A binder for this site has to solve two problems at once. The surface mixes positively charged side chains, which call for negative partners, with greasy and aromatic patches, which call for nonpolar cover. A side chain that suits one patch can be wrong a few ångströms away.

The target is the ribonuclease P protein component from a member of the Patescibacteria group, a protein that in bacteria helps an RNA enzyme mature transfer RNAs. The binder is a nanobody, and residues are numbered sequentially along each chain. Nothing here has been tested at the bench: the structures and all the effects on binding are a model's predictions.

Target sequence: MLPRLYRLKKKSDFNRLLKNGINSRYFNESLSIKFIGRIESQENSRFGFLVAKKYFKKATLRNKIRRKLRELIGQKLSLIKPGNDIVLIAKPGIENKKSIEIDKSLKIILEQAMLFKTQTK

Starting nanobody: QVQLVESGGGLVQAGGSLRLSCAASGIISSLDIMGWYRQAPGKERELVAGINTGNGSTYYADSVKGRFTISRDNAKNTVYLQMNSLKPEDTAVYYCAAEDLSEDYHIYWGQGTQVTVSS

Computed backbone of the complex, before any changes:
């Protein structure tokens, strides 16, 4: 579960991130990420989820993918650095992955982006 | 539109090397990621390696780490995959891919080049 305080709520903020996050992006098999640091770095990081209609035709599938990603991020909130606006982009094929595989992909991409607070073992 | 053209595939003995090339053309200014996927018969297409066109950071699948190296040339229109210590399990069609991470997220695909590794 991902509390509402940790969500990118406004469409304008979401779109601004997609346009302006050019130097802060990473990817793996299931996910791509864009993020940008905010001036107020002590505030909670906020998460958005792009699940493109062109690659995921059914609305129920798109909602299932979003819910899974929210759940997995929610489990890691205490480990994630504050002060960033973050969009996770679902890649085609993610719908065929088990939760544990998606969780592994998520951990890897957050680690690559240096979005974890401390060295996690 | 973006067109991706792969080259450099072929037949090689196990332990050998190949270098794949992918030339991008068209309206390429919006591409955020370029990389290589592969698909063996009866298997899903999988991401092998990729490179961030902005900051140059790379990704490698666990199965190829330490053996494959992705790079871009100075023009940034061509990516290469140096494939060393090849194994029969690396046999697949290799596809170049490029991703536009905008609001209108899109993946462009090449036509594929066959890599066959014999034992």
């Amino acid at each position: 579960m991902l509390p509402r305080l940790y969500r990118l709520k406004k469409k304008s903020d979401f779109n601004r991130l997609l346009k302006n996050g050019i130097n802060s992006r990473y990817f793996n098999e299931s996910l791509s990420i864009k993020f940008i640091g905010r001036i107020e770095s002590q505030e909670n990081s906020r998460f958005g989820f792009l699940v493109a209609k062109k690659y995921f035709k059914k609305a129920t599938l798109r909602n299932k993918i979003r819910r899974k990603l929210r759940e997995l991020i929610g489990q890691k909130l205490s480990l994630i650095k504050p002060g960033n606006d973050i969009v996770l982009i679902a890649k085609p094929g993610i719908e065929n992955k088990k939760s544990i595989e998606i969780d592994k992909s998520l951990k890897i991409i957050l680690e690559q982006a240096m979005l974890f607070k401390t060295q996690t073992k | 539109q973006v067109q991706l053209v792969e080259s450099g595939g072929g037949l090689v003995q196990a332990g050998g090397s190949l270098r794949l090339s992918c030339a991008a053309s068209g309206i390429i200014s919006s591409l955020d990621i370029m990389g290589w996927y592969r698909q063996a018969p009866g298997k899903e297409r999988e991401l092998v390696a990729g490179i961030n066109t902005g900051n140059g950071s790379t990704y490698y699948a666990d199965s190829v780490k330490g053996r494959f190296t992705i790079s871009r040339d100075n023009a940034k229109n061509t990516v290469y995959l140096q494939m060393n210590s090849l194994k029969p399990e690396d046999t697949a069609v290799y596809y170049c891919a490029a991703e536009d991470l905008s609001e209108d997220y899109h993946i462009y695909w090449g036509q594929g080049t066959q890599v066959t590794v014999s034992s």

On the target, Arg25, Lys34, Lys54 and Lys91 supply positive charge, while Phe27, Tyr55, Ile89 and Pro92 supply nonpolar surface. The starting nanobody is the first working design. Each variant is compared with the working design of the moment, which changes only when a variant replaces it.

Variant 1: I51P, T53Y and E99Q

In CDR2, Ile51 only grazes the target's Phe27, and Thr53 only grazes Arg25. In CDR3, Glu99 hydrogen-bonds to Ser32 and forms a salt bridge with Lys91. What happens when all three mutations are made together?

Prediction: predicted affinity is much lower, and the working design stays as it is. The model finds no reliable placement for the variant, so there are no new contacts to read. Neutral Gln99 cannot keep the salt bridge with Lys91, which may contribute, but the mutations are not separated.

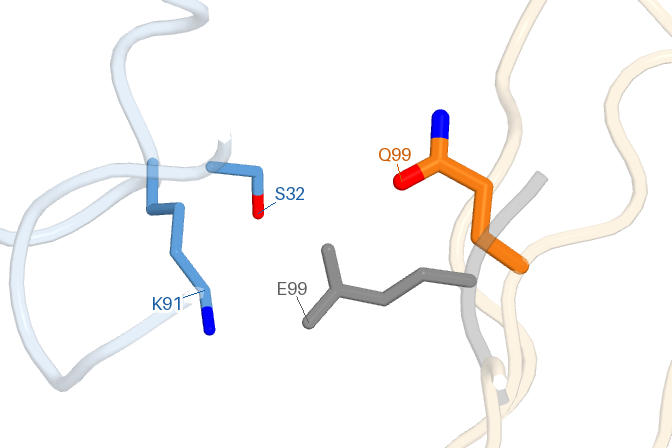
E99Q laid onto the earlier design's pose, with the old side chain in gray, the new one in orange, and the target's Ser32 and Lys91 in blue. Dashes in these pictures mark polar contacts in a single prediction; only those that persist from model to model count as bonds in the text.

Variant 2: Y105F

Tyr105, in CDR3, packs against the target's Tyr55 and Ile89, and its backbone hydrogen-bonds to Lys54. Does the side chain need its hydroxyl?

Prediction: predicted affinity is about the same, so the working design is kept. Phe105 retains all these contacts and also packs against Leu50. The likely reading is that the aromatic ring matters here more than the hydroxyl.

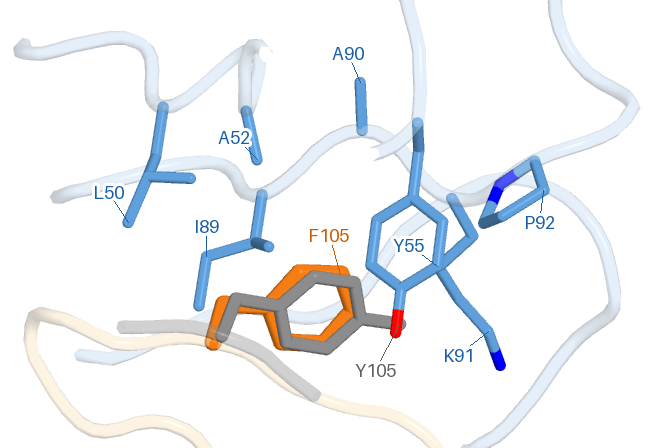
Y105F beside the target's Leu50, Tyr55 and Ile89.

Variant 3: D32Y, L101P and Y105K

Asp32, in CDR1, packs against Arg25 and forms a salt bridge with it. Leu101 packs against Arg25, Ser32, Lys34 and Ile89, with a backbone hydrogen bond to Lys34. Tyr105 has the role just described. Can the site absorb three changes at such well-connected positions?

Prediction: the modelled interaction gets far weaker, and the variant is set aside. No dependable pose emerges. The mutations remove a negative charge facing Arg25 and add a positive one near Lys54, a plausible source of trouble, though the share of each change is unknown.

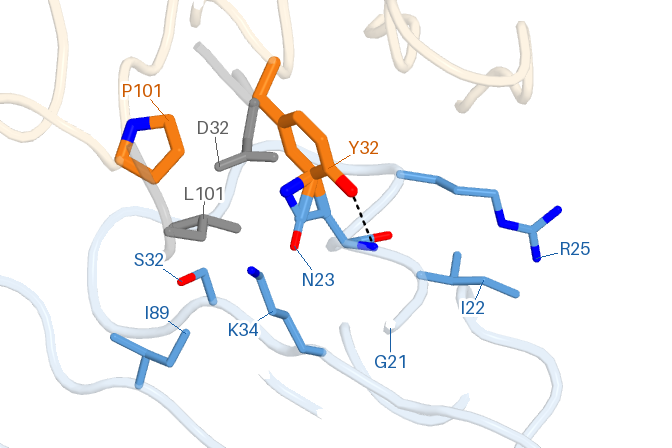
L101P and D32Y, with the target's Arg25, Ser32, Lys34 and Ile89 among the residues drawn.

Variant 4: I51F

Ile51 makes only slight contact with Phe27. Does a larger, aromatic side chain find more to hold?

Prediction: no real change in binding is predicted, and the working design stands. Phe51 still only skims Phe27. Elsewhere, Asn55 loses its hydrogen bond to the backbone of the target's Asn23, while Ile107 gains packing on Tyr55. The position probably sits too far to the side for added size to matter.

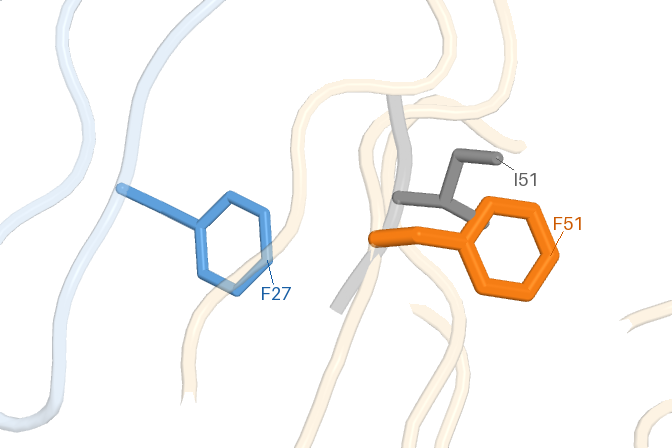
I51F beside the target's Phe27.

Variant 5: I33R

Ile33, in CDR1, packs against the target's Phe27. What if this greasy side chain becomes long and positively charged?

Prediction: the mutation is predicted to diminish binding greatly, and it is not carried forward. The model offers no trustworthy pose. As the only change, I33R accounts for the loss; a charged side chain is probably a poor replacement for nonpolar cover on Phe27.

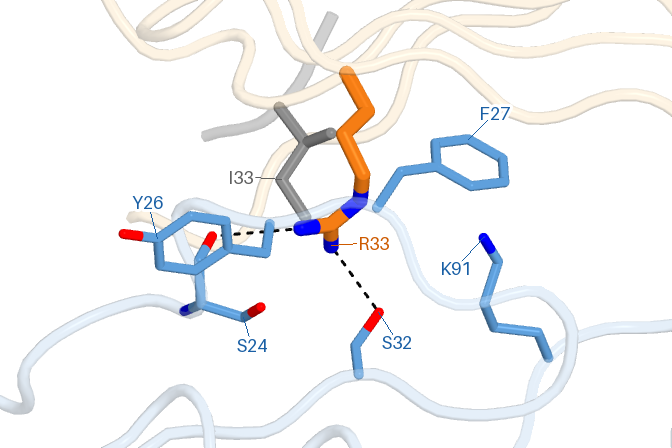
I33R, with the target's Phe27, Ser32 and Lys91 among the residues drawn.

Variant 6: Y105E

Tyr105 covers Tyr55 and Ile89, yet Lys54 is close by. Could a negative side chain do better here?

Prediction: predicted affinity is far lower, and Tyr105 remains. The binding pose is no longer predicted with any confidence. Glu105 lacks the aromatic surface that Tyr and Phe both offer, and the nearby lysine evidently does not make up for that in the model.

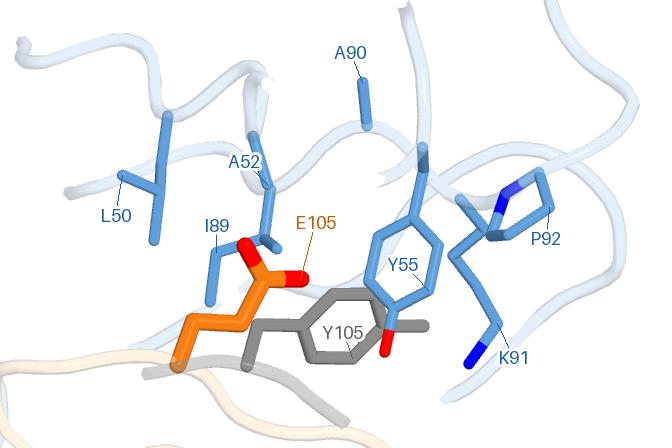
Y105E, with the target's Leu50, Tyr55 and Ile89 among the residues drawn.

Variant 7: I33T, T53S and G54P

Ile33 packs on Phe27, Thr53 lightly touches Arg25, and Gly54 has no steady contact with the target. How does the site respond when all three change?

Prediction: the modelled interaction is much weaker, leaving the working design in place. Again no pose can be relied on. Thr33 is smaller and more polar than Ile, which may leave Phe27 poorly covered, but the effects of the other two mutations cannot be ruled out.

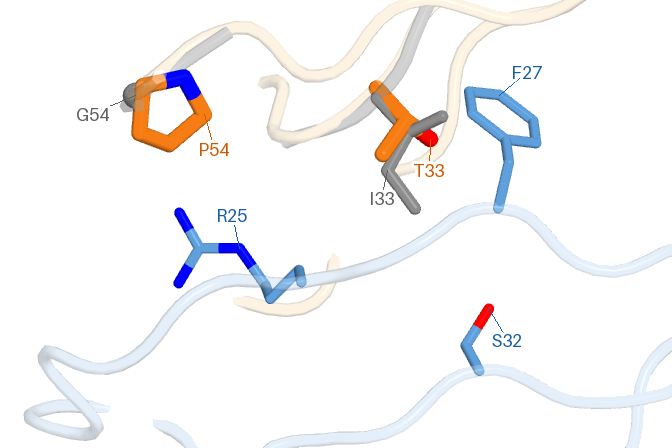
I33T and G54P beside the target's Arg25, Phe27 and Ser32.

Variant 8: D32R, I33N and Y105R

Asp32 pairs with Arg25, Ile33 covers Phe27, and Tyr105 packs on Tyr55 and Ile89. What follows if the first and third become arginine and the second asparagine?

Prediction: this set is predicted to diminish binding severely, and none of it is kept. The variant has no well-defined pose. Arg32 would bring like charge toward Arg25, a probable cost, although the three mutations are tested only as a group.

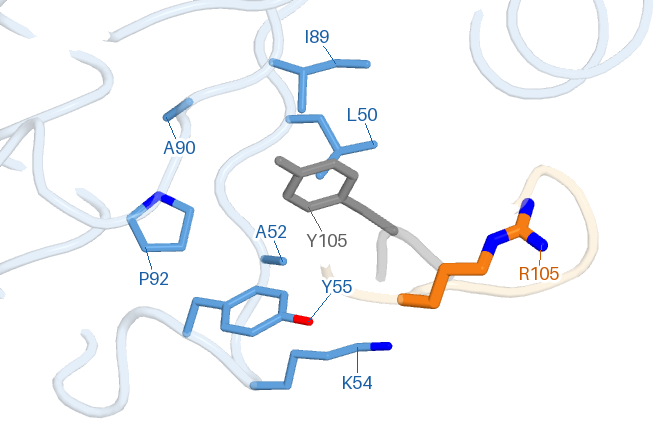
Y105R laid onto the earlier design's pose, with the target's Lys54, Tyr55 and Ile89 among the residues drawn.

Variant 9: S30I, L31I and N52D

Ser30 and Leu31, in CDR1, have no steady contact with the target. Asn52, in CDR2, packs on Arg25 and hydrogen-bonds to its backbone. What does this group of mutations do?

Prediction: predicted affinity is higher, and the variant becomes the working design. Asp52 now forms a salt bridge with Arg25, while Ile30 and Ile31 still lack steady contacts. Asn55 shifts its hydrogen bond to the backbone of Arg25, and Glu44 gains one to Asn96; Tyr37 and Glu99 lose theirs to Lys91 and Ser32. The new charge pair is a reasonable explanation, but no variant isolates it.

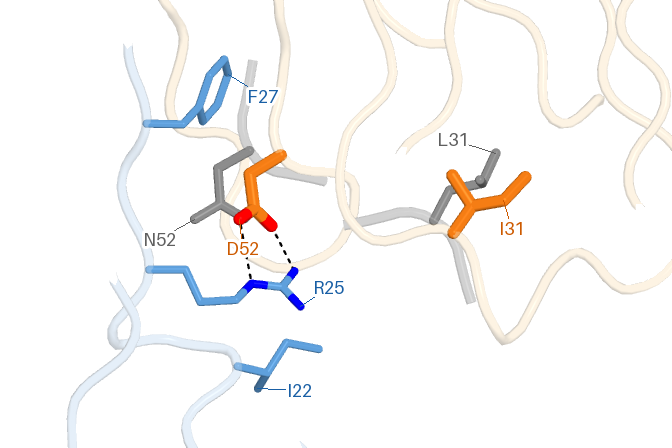
N52D and L31I beside the target's Ile22, Arg25 and Phe27.

Variant 10: I33L

In the new working design, Ile33 still packs on Phe27. Is leucine an adequate substitute?

Prediction: binding is predicted to be essentially unchanged, so Ile33 stays. Leu33 also packs on Phe27. The two side chains are similar in size and equally nonpolar, which probably explains the tie.

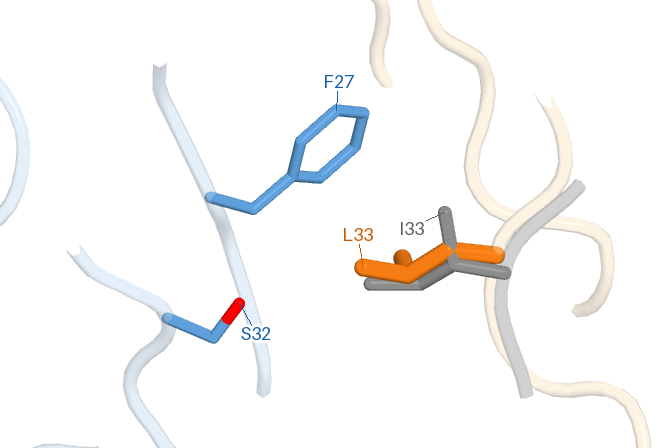
I33L beside the target's Phe27 and Ser32.

Variant 11: H106E

His106, in CDR3, hydrogen-bonds to the target's Lys54 and Tyr55. Would a negative charge serve better beside the lysine?

Prediction: predicted affinity barely moves, and the working design keeps His106. Glu106 packs on Lys54 and forms a salt bridge with it, but the bond to Tyr55 goes, as does the backbone hydrogen bond from Tyr105 to Lys54. The gain in charge pairing may simply be offset by these losses.

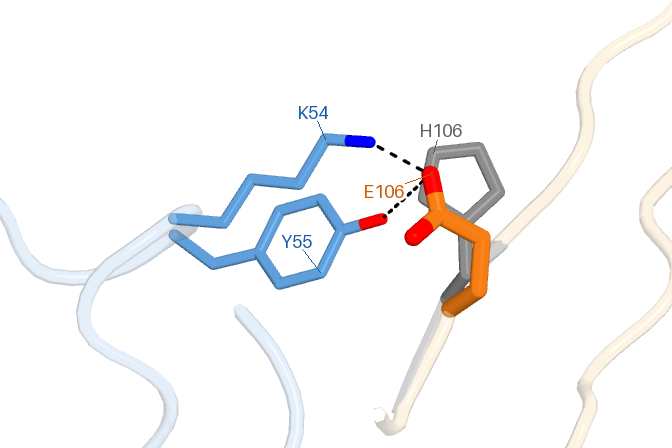
H106E beside the target's Lys54 and Tyr55.

Variant 12: I107L

Ile107, near the end of CDR3, packs on Tyr55 and Pro92, and its backbone hydrogen-bonds to Tyr55. Does leucine work as well here?

Prediction: predicted affinity is lower, and Ile107 is retained. Leu107 keeps the backbone bond and the packing on Pro92 but loses the packing on Tyr55. Hydrogen bonds from Glu44 to Asn96 and from His106 to Tyr55 also disappear. Leucine's different shape probably fits this spot less well.

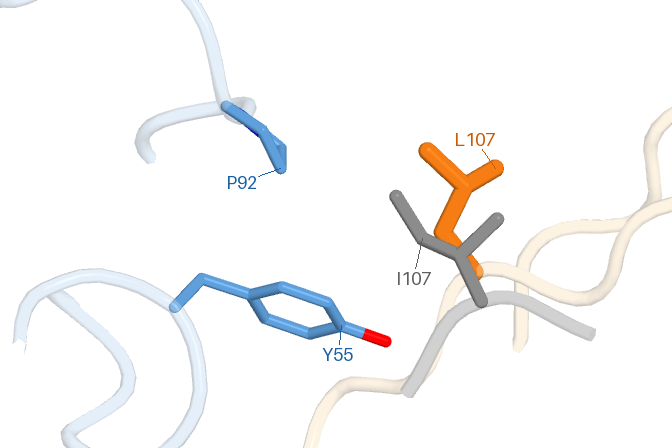
I107L beside the target's Tyr55 and Pro92.

Variant 13: D52N, L101F and H106D

Asp52 forms the salt bridge with Arg25, Leu101 packs on Ser32, Lys34 and Ile89, and His106 bonds to Lys54 and Tyr55. What if all three are replaced?

Prediction: the modelled interaction gets far weaker, and the working design is unchanged. No pose is predicted with confidence. Asn52 is already present in the starting design, so it is unlikely to explain the whole collapse; the bulkier Phe101 may be a factor, but this remains unresolved.

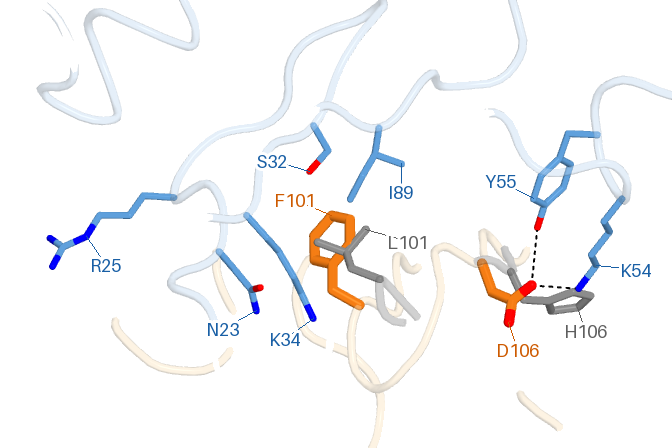
L101F and H106D, with the target's Ser32, Lys34, Lys54, Tyr55 and Ile89 among the residues drawn.

Variant 14: S57G, E99D and S102D

Ser57, in CDR2, packs on Tyr26. Glu99 holds its salt bridge with Lys91, and Ser102 only grazes Leu18 and Leu50. How do these mutations fare together?

Prediction: predicted affinity is much lower, and the variant is dropped. Asp99 preserves the salt bridge, and Asp102 touches its neighbors as lightly as before. Gly57, with no side chain to offer, loses Tyr26 and merely skims Phe27. Hydrogen bonds from Glu44 and Asn55 vanish too. These contacts do not fully explain so large a drop.

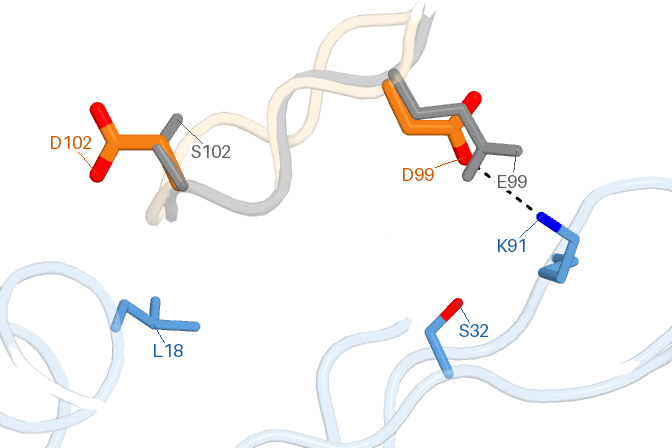
E99D and S102D beside the target's Leu18, Ser32 and Lys91.

Variant 15: S57N

Ser57 packs on Tyr26 without a hydrogen bond to the target. What does a longer, polar side chain do?

Prediction: the mutation is predicted to boost binding, and the variant becomes the working design. Asn57 keeps the packing on Tyr26 and adds a side-chain hydrogen bond to the backbone of Arg25. With nothing else mutated, the gain belongs to S57N, and the added bond is its likely source.

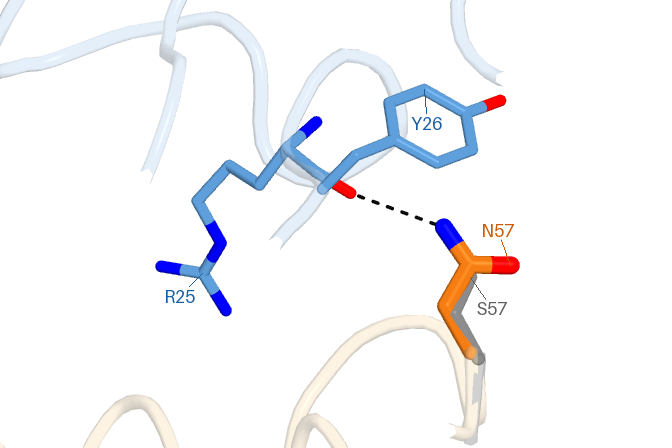
S57N beside the target's Arg25 and Tyr26.

Variant 16: G54F, N55H and Y105V

Gly54 lightly touches Ile22 and Arg25. Asn55 hydrogen-bonds to the backbone of both. Tyr105 packs on Ala52, Tyr55 and Ile89, with its backbone bonded to Lys54. Can bulkier CDR2 residues offset a smaller side chain at 105?

Prediction: predicted affinity is far lower, and the working design remains. Phe54 packs on Arg25, and His55 keeps the bond to Ile22 but not the one to Arg25. Val105 packs on Leu50 and Ala52, losing Tyr55, Ile89 and the backbone bond. Its missing aromatic ring may matter, though the mutations are not separated.

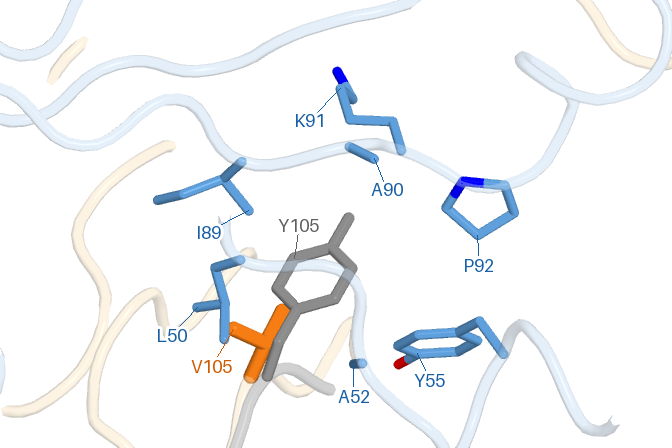
Y105V, with the target's Leu50, Ala52, Tyr55 and Ile89 among the residues drawn.

The best design overall is therefore the one set by S57N, which carries S30I, L31I, N52D and S57N. Its predicted affinity is far higher than that of the starting nanobody, with moderate confidence in the modelled interface.

Final nanobody: QVQLVESGGGLVQAGGSLRLSCAASGIISIIDIMGWYRQAPGKERELVAGIDTGNGNTYYADSVKGRFTISRDNAKNTVYLQMNSLKPEDTAVYYCAAEDLSEDYHIYWGQGTQVTVSS

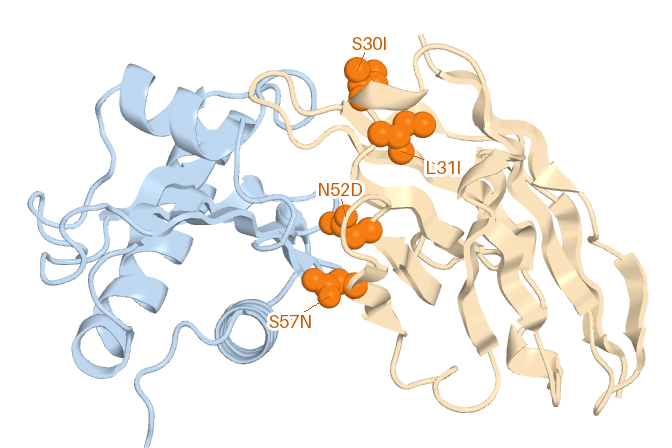
The whole final complex, with the target in pale blue, the binder in pale orange, and the side chains that differ from the start as orange spheres.

What this target wants from a binder

The predictions favor negative charge facing Arg25. Asp32 and Asp52 both pair with it in the final design, though neither is tested alone. Asn57 adds a polar side chain that bonds to Arg25's backbone, the clearest single gain.

Over Phe27, position 33 should be nonpolar: Ile and Leu are equivalent, Arg alone is ruled out by the model, and Thr and Asn appear only in failing groups. Position 105 favors an aromatic ring, either Tyr or Phe, over Tyr55 and Ile89. Glu fails there alone, while Lys, Arg and Val fail in company. At 107, Ile is preferred to Leu.

Position 106 accepts His or Glu near Lys54, and position 51 accepts Ile or Phe. Glu99, opposite Lys91, and Leu101, near Ile89, look worth keeping, but changes there are tested only in groups. Above all, avoid putting charge where the target offers nonpolar surface, and avoid positive charge near Arg25 and Lys54.